Target, a polymerase nucleotidyl transferase domain-containing protein: MGIRDKKMGTKLGFITPTLMQVFEFFLEDSRKEYHEREVVRRTGVSKGSANKILKLLTSLGFLTREEKGRLAIYRLNQKEATVKQFKILINTFELKPLTDKLKDISRRVVLFGSCAQGTDTKESDIDILVVTDEKEPTGEIISEFNRKSERKVAPITVDMNEYIKLKREDKPLYENIERGITLWEAE

Starting design, a 65-residue minibinder: SKKEVEKKIDKIKAIVDRLKKKHPEYKELFSALADAMISQIRRFGFTPDEAQAVVDFFEALEKSL

The two are predicted to dock like this:
């Protein structure tokens, strides 16, 4: 059964499942390099499709390709701006189920830190600010999300008064949050 | 606002049109990416910042190619 690794590409299956299976494989261990044969084996994508996708991802700047003898070696191009922006997109999409549950009890949800900058690693926490009067229910929702997630959401949960004070009392944190990505804001 | 998000969708379309003209060998991929991301923006009610992240991706892609 050549589909044992299909679960690796489910986060972005809505775009093009085969392309995303290959790309997300490189995102799992961003410093590792792979031959085409390893990509085929680990993703279950056909050899012909893998070759086309690897060439496409390289031409788009997502991967780098190095020839070593007769073999092509591929690696994620982590410092390229397109890869950073794609990581940001993945992070925002991954959080939509959480944001949907928080909408009803929060005034504002902001993604900040490395996940908002596209500099996150697989070991990075996901930093969010939640502005809410319902701190206990917010904590329960986040705890449930964290039980199912590979990376943990690390919330800063404040009411409006505490958020207003943050601007005065911890300006660097406030500015970091304000450079973030608003995932939800009540009118 | 809804108006801000629609402006960002218009910008995504403009970038994608330029990409398809400059790299016609990839035009079907660019169309598929744009259609998928615009659909997500509308279906899930993206904030302006979330829509901007999509704009930033396509701008980076254009600069890279």
């Amino acid at each position: 059964m050549g589909i044992r690794d299909k679960k690796m590409g489910t986060k972005l299956g809505f775009i093009t499942p085969t392309l995303m299976q290959v790309f997300e494989f490189f995102l799992e261990d961003s410093r590792k390099e792979y031959h085409e044969r390893e990509v085929v084996r680990r993703t279950g994508v056909s050899k012909g499709s893998a070759n086309k996708i690897l060439k496409l991802l390289t031409s788009l700047g997502f991967l780098t390709r190095e020839e070593k003898g007769r073999l092509a070696i591929y690696r994620l191009n982590q410092k390229e701006a397109t890869v950073k922006q794609f990581k940001i997109l993945i992070n925002t999409f991954e959080l939509k189920p959480l944001t949907d549950k928080l909408k009803d009890i929060s005034r504002r949800v902001v993604l900040f830190g490395s996940c908002a900058q596209g500099t996150d690693t697989k070991e990075s926490d996901i930093d969010i600010l939640v502005v809410t009067d319902e701190k206990e229910p917010t904590g329960e929702i986040i705890s449930e999300f964290n039980r199912k997630s590979e990376r943990k959401v690390a919330p800063i949960t404040v009411d409006m008064n505490e958020y207003i004070k943050l601007k005065r009392e911890d300006k660097p944190l406030y500015e970091n949050i304000e450079r973030g990505i608003t995932l939800w804001e009540a009118e | 606002s809804k108006k801000e998000v629609e402006k960002k969708i218009d910008k995504i379309k403009a970038i994608v049109d330029r990409l398809k003209k400059k790299h016609p060998e990839y035009k079907e991929l660019f169309s598929a990416l744009a259609d998928a991301m615009i659909s997500q923006i509308r279906r899930f009610g993206f904030t302006p910042d979330e829509a901007q992240a999509v704009v930033d991706f396509f701008e980076a892609l254009e600069k890279s190619l």

The site on the target centred on a hydrophobic surface formed by Phe62, Phe86, Leu89 and Phe93, bordered by Thr82, Gln85 and Lys96. It also took in Phe14 and Ile15, a helical patch from Leu56 to Leu60, and a strand from Ile181 to Leu183. The binder met it with its second and third helices and the loops leading into them. All structures and outcomes here were predictions from a computer model, not measurements.

Trial 1 changed binder phenylalanine 46 to tyrosine, in the loop between those helices, where the ring had rested against target Phe93 and Lys96. Computed binding held level, and the starting design remained the incumbent. Tyr46 only grazed the same residues, so the added hydroxyl appeared to offer nothing useful.

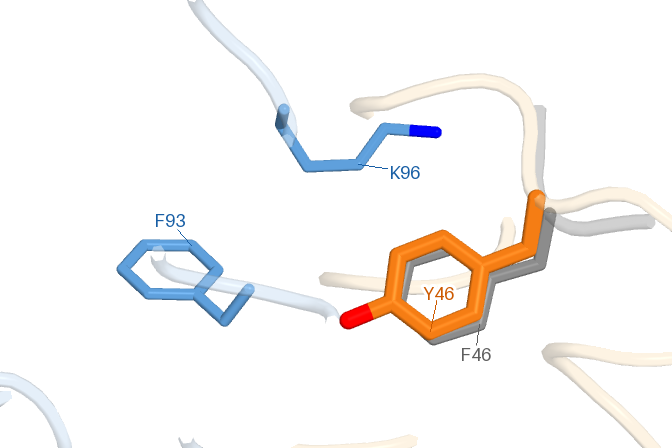
Phenylalanine 46 to tyrosine beside target Phe93 and Lys96, with the old side chain gray, the new one orange and target residues blue. Each close-up shows one of several predicted models, with close polar atoms joined by dashes; the description keeps to bonds found in a majority of the models.

Trial 2 took the same neighbour of target Phe93 and Lys96, phenylalanine 46, to valine. The predicted effect was negative. The model could not place this variant reliably. Since tyrosine had been tolerated, a short, branched side chain probably lacked the reach or flat surface of a ring.

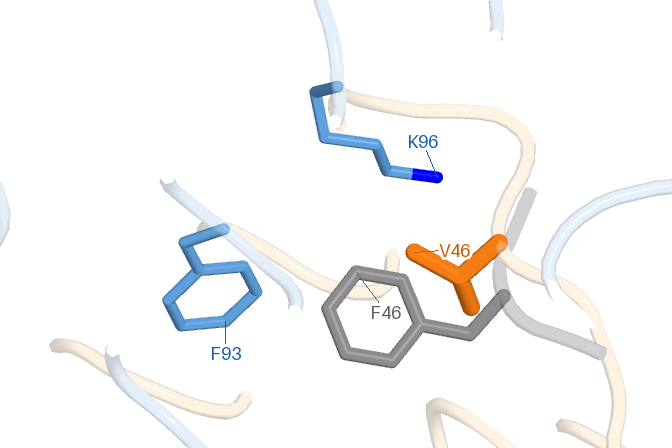
Phenylalanine 46 to valine, with target Phe93 and Lys96.

In trial 3, phenylalanine 57 went to tyrosine. From the binder's third helix, this ring had nestled among target Phe62, Thr82, Gln85, Phe86 and Leu89. The variant scored below the incumbent, and its position on the target was uncertain. A likely cause was the cost of burying a hydroxyl in a snug, largely nonpolar pocket.

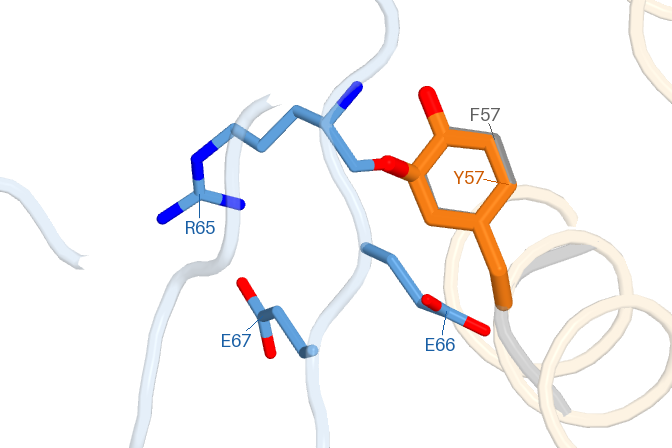
Phenylalanine 57 to tyrosine, with the old binder overlaid on the new pose near target Arg65, Glu66 and Glu67.

Trial 4 changed arginine 43 to glutamate, at a second-helix position with no lasting contact to the target. Computed binding went up sharply, and the variant became the incumbent. Glu43 made no lasting contact either, so the contacts did not explain the gain. Reversing the charge may have suited the lysines around the target site, or stabilized the binder itself.

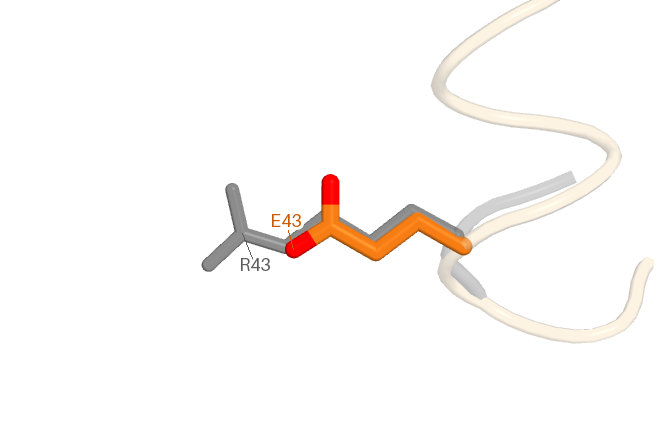
Arginine 43 to glutamate, with no target residue near enough to draw.

Trial 5 changed methionine 37 to glutamine in the second helix, where the methionine had lain against target Leu89. This was computed to be strongly unfavorable. No dependable pose emerged. Glutamine is about as long as methionine but ends in a polar amide, which suggested that this position needed nonpolar character as well as reach.

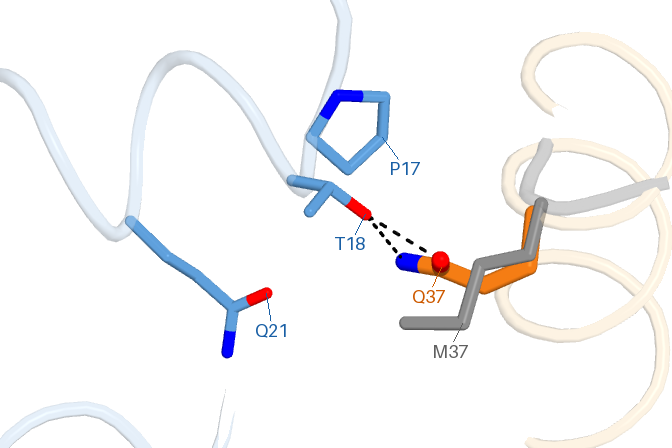
Methionine 37 to glutamine, with the old binder superimposed on the new pose near target Pro17, Thr18 and Gln21.

One residue earlier, trial 6 changed alanine 36 to leucine. In the incumbent, the alanine touched target Phe14 and Ile15. Computed binding went down steeply. Leu36 kept the contact with Ile15 but lost Phe14, possibly because the larger side chain held the helix away from this target loop.

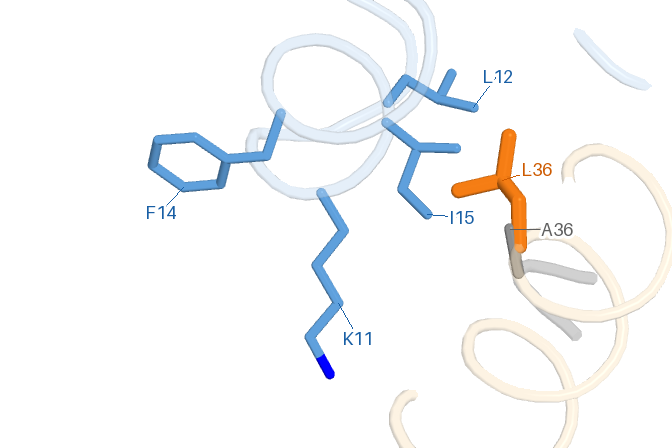
Alanine 36 to leucine, with target Lys11, Leu12, Phe14 and Ile15.

Trial 7 changed aspartate 56 to asparagine, on the third helix against target Gln85. The predicted effect was positive, and Asn56 joined Glu43 in the incumbent. The new side chain leaned on the same glutamine. With shape and partner essentially unchanged, the likely benefit was that a neutral amide costs less to shield from water than a carboxylate.

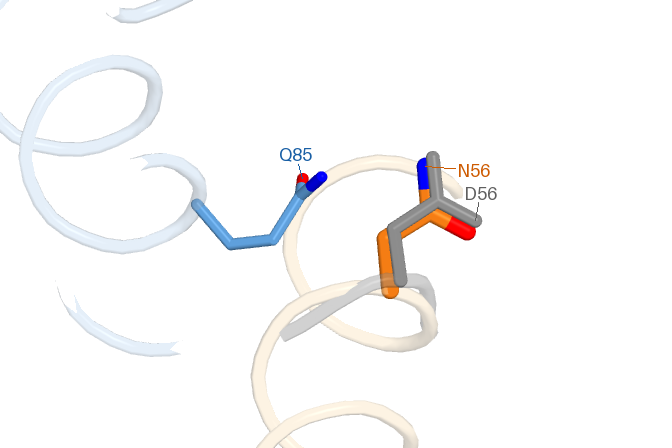
Aspartate 56 to asparagine, next to target Gln85.

Trial 8 changed aspartate 35 to tryptophan, replacing a second-helix residue that had no regular partner on the target. The design scored below the incumbent. Trp35 found no regular partner either, and elsewhere binder Leu61 lost its contact with target Phe62. The bulky ring may have shifted how the binder sat without adding any packing of its own.

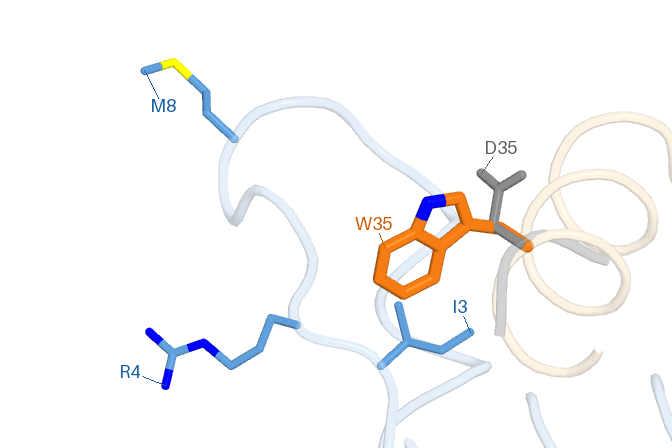
Aspartate 35 to tryptophan, with target Ile3, Arg4 and Met8.

Trial 9 combined methionine 37 to glycine with phenylalanine 57 to glutamine. Both old residues had touched target Leu89, and the phenylalanine also met Phe62, Thr82, Gln85 and Phe86. The predicted effect was strongly negative, and the model settled on no trustworthy arrangement. Lost hydrophobic packing was the probable cause, in line with the earlier polar substitutions at these positions, and glycine may also have loosened the helix. The share of each change could not be separated.

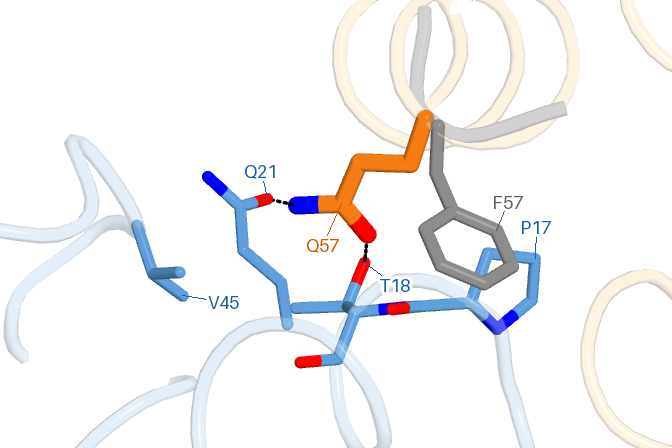
Phenylalanine 57 to glutamine, with the old binder overlaid on the new pose near target Pro17, Thr18, Gln21 and Val45.

Trial 10 paired phenylalanine 46 to aspartate with aspartate 49 to threonine. Binder Phe46 had contacted target Phe93 and Lys96. Asp49, early in the third helix, had lain along target Ile181 and Thr182, hydrogen bonding to both the backbone and side chain of Thr182. The pair scored far below the incumbent. There was no reliable pose to inspect, but losing the ring, disturbing the hydrogen bonds to the strand, or both could have been responsible.

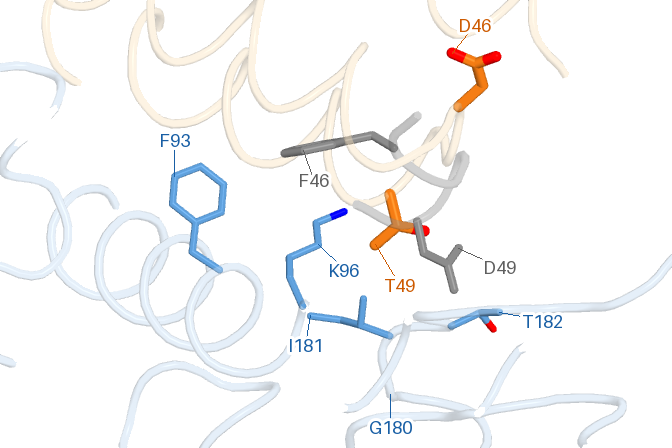
Aspartate 49 to threonine and phenylalanine 46 to aspartate, with target Phe93, Lys96, Gly180, Ile181 and Thr182.

Trial 11 changed asparagine 56 to glutamate, at the contact with target Gln85. Computed binding went down by a wide margin, and the binder's placement became doubtful. Both acidic residues had now scored below asparagine here, suggesting that negative charge was unwelcome. Glutamate's extra length may have added crowding.

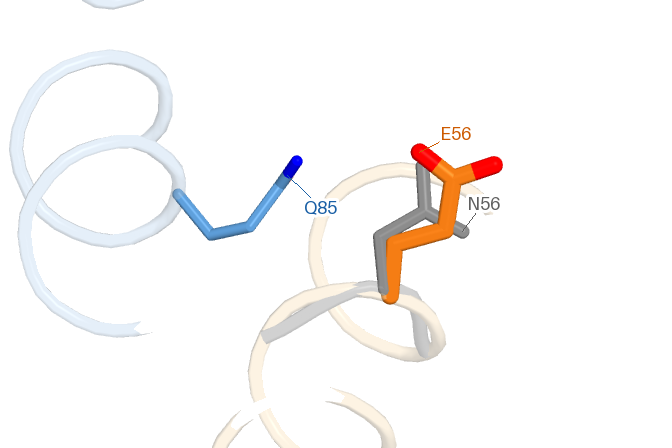
Asparagine 56 to glutamate, next to target Gln85.

Trial 12 changed tyrosine 26 to lysine and leucine 33 to methionine. In the incumbent, loop residue Tyr26 rested on target Leu56 and Leu60, while Leu33 in the second helix had no consistent target contact. The combination was computed to be favorable, and both changes were carried forward. Lys26 lay against target Ser59 and hydrogen bonded to its backbone, and Met33 reached target Phe14 and Leu60.

Elsewhere, binder Phe44 gained a contact with target Met8, and binder Ser64 a hydrogen bond to target Glu80. Binder Leu61 lost its packing against target Phe62 and its backbone hydrogen bond to Thr82. The flexible methionine plausibly reached surface that leucine could not, but neither change was tested alone, so the gain belonged to the pair.

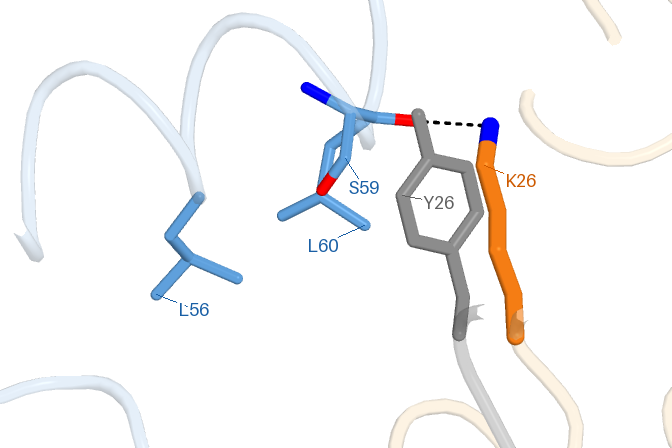
Tyrosine 26 to lysine, with target Leu56, Ser59 and Leu60.

Trial 13 combined lysine 13 to arginine with phenylalanine 44 to tyrosine. Binder Lys13, in the first helix, made no persistent target contact, and Phe44, in the second, touched target Met8. Computed binding was about the same, so the incumbent stayed. Arg13 likewise found no partner, while Tyr44 left Met8 and only brushed target Lys96. Neither position seemed sensitive to so conservative a swap.

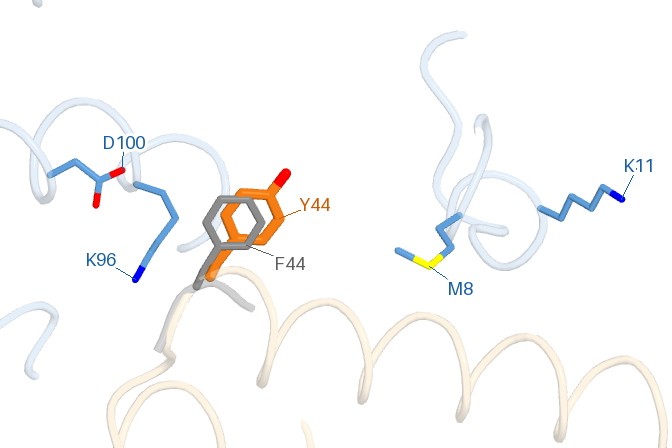
Phenylalanine 44 to tyrosine, with target Met8, Lys11, Lys96 and Asp100.

Trial 14 changed leucine 29 to histidine and leucine 61 to threonine. From the second helix, Leu29 had met target Leu56, and from the third, Leu61 had met target Leu60 and Thr82. Together the changes were computed to be highly unfavorable. The complex could not be modelled with confidence. More polar side chains probably covered the target's leucine patch poorly, though either change might have caused most of the loss.

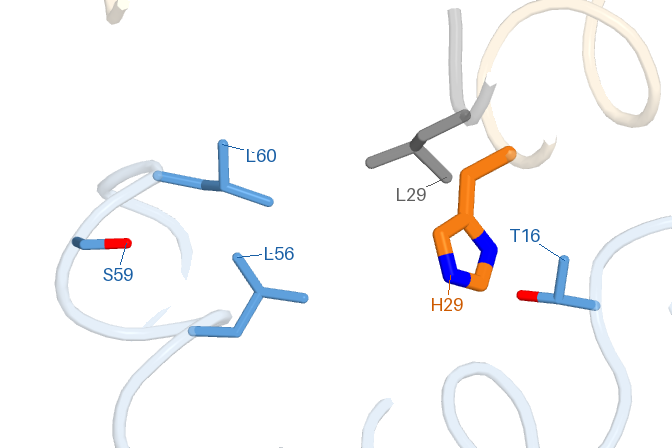
Leucine 29 to histidine, with target Thr16, Leu56, Ser59 and Leu60.

In trial 15, glutamate 59 went to alanine, at a third-helix position that did not steadily engage the target. The predicted effect was neutral, and the change was not kept. Ala59 was equally uninvolved, suggesting that the charge here mattered little.

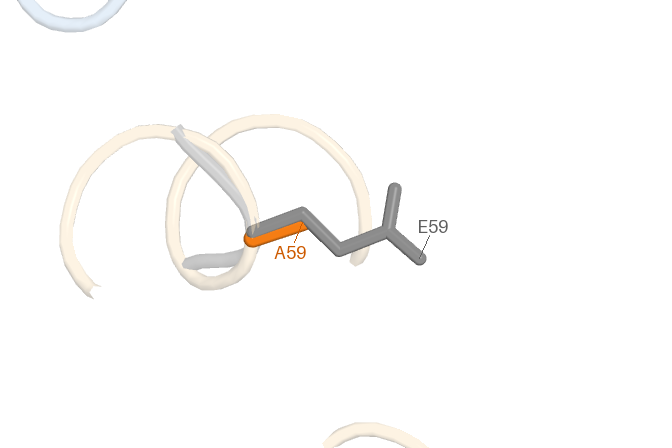
Glutamate 59 to alanine, with no target residue close enough to show.

Trial 16 changed phenylalanine 44 to tyrosine on its own, again at the contact with target Met8. The variant scored about level with the incumbent, which was retained. This time Tyr44 touched both Met8 and Lys96 of the target. The extra contact brought no clear predicted gain, and either ring appeared acceptable here.

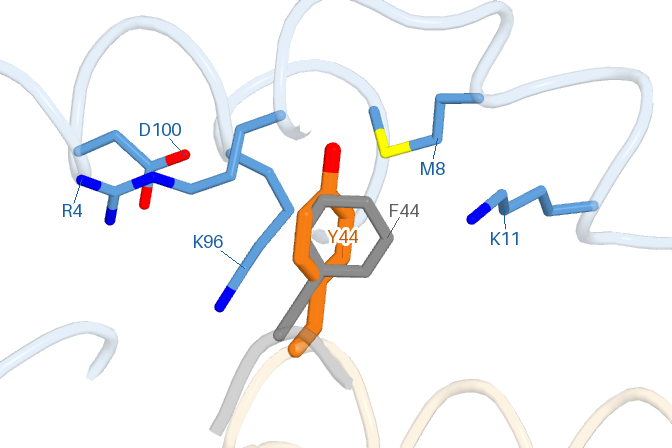
Phenylalanine 44 to tyrosine, with target Arg4, Met8, Lys11, Lys96 and Asp100.

The best design overall was the incumbent from trial 12: SKKEVEKKIDKIKAIVDRLKKKHPEKKELFSAMADAMISQIREFGFTPDEAQAVVNFFEALEKSL

It carried tyrosine 26 to lysine, leucine 33 to methionine, arginine 43 to glutamate and aspartate 56 to asparagine. Its computed binding was far above that of the starting design, and its interface was predicted with confidence.

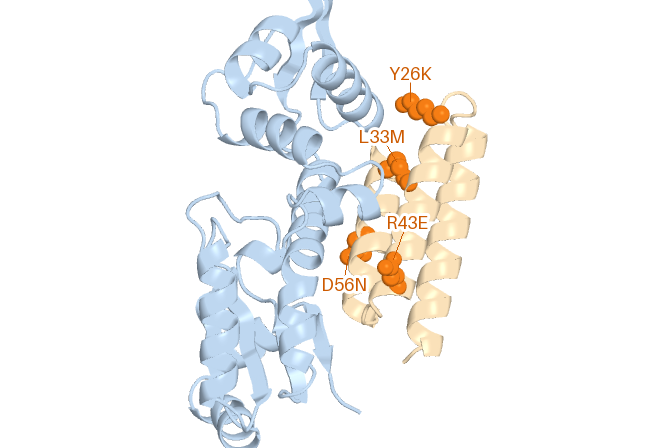
The whole final complex, with the target pale blue, the binder pale orange and the side chains that differ from the start as orange spheres.

The predictions favored a binder with a closely fitted hydrophobic centre: Phe57 in the pocket around target Phe62, Phe86 and Leu89, Met37 across target Phe14, Leu89 and Phe93, and an aromatic ring at position 46 beside target Phe93. Binder Leu29 and Leu61 extended this cover to target Leu56 and Leu60, and Met33 and Lys26 were favored as a pair.

Around that centre, the best model retained hydrogen bonds from binder Thr47 and Asp49 to target Thr182, and a salt bridge from binder Glu50 to target Lys96, although none was tested in isolation. The predictions preferred a neutral amide at binder position 56, a small side chain at 36, and glutamate over arginine at 43 even without direct contact. They disfavored polar groups at 37 or 57, a short side chain at 46, added bulk at 35 or 36, an acid at 56, and polar replacements for Leu29 and Leu61 together.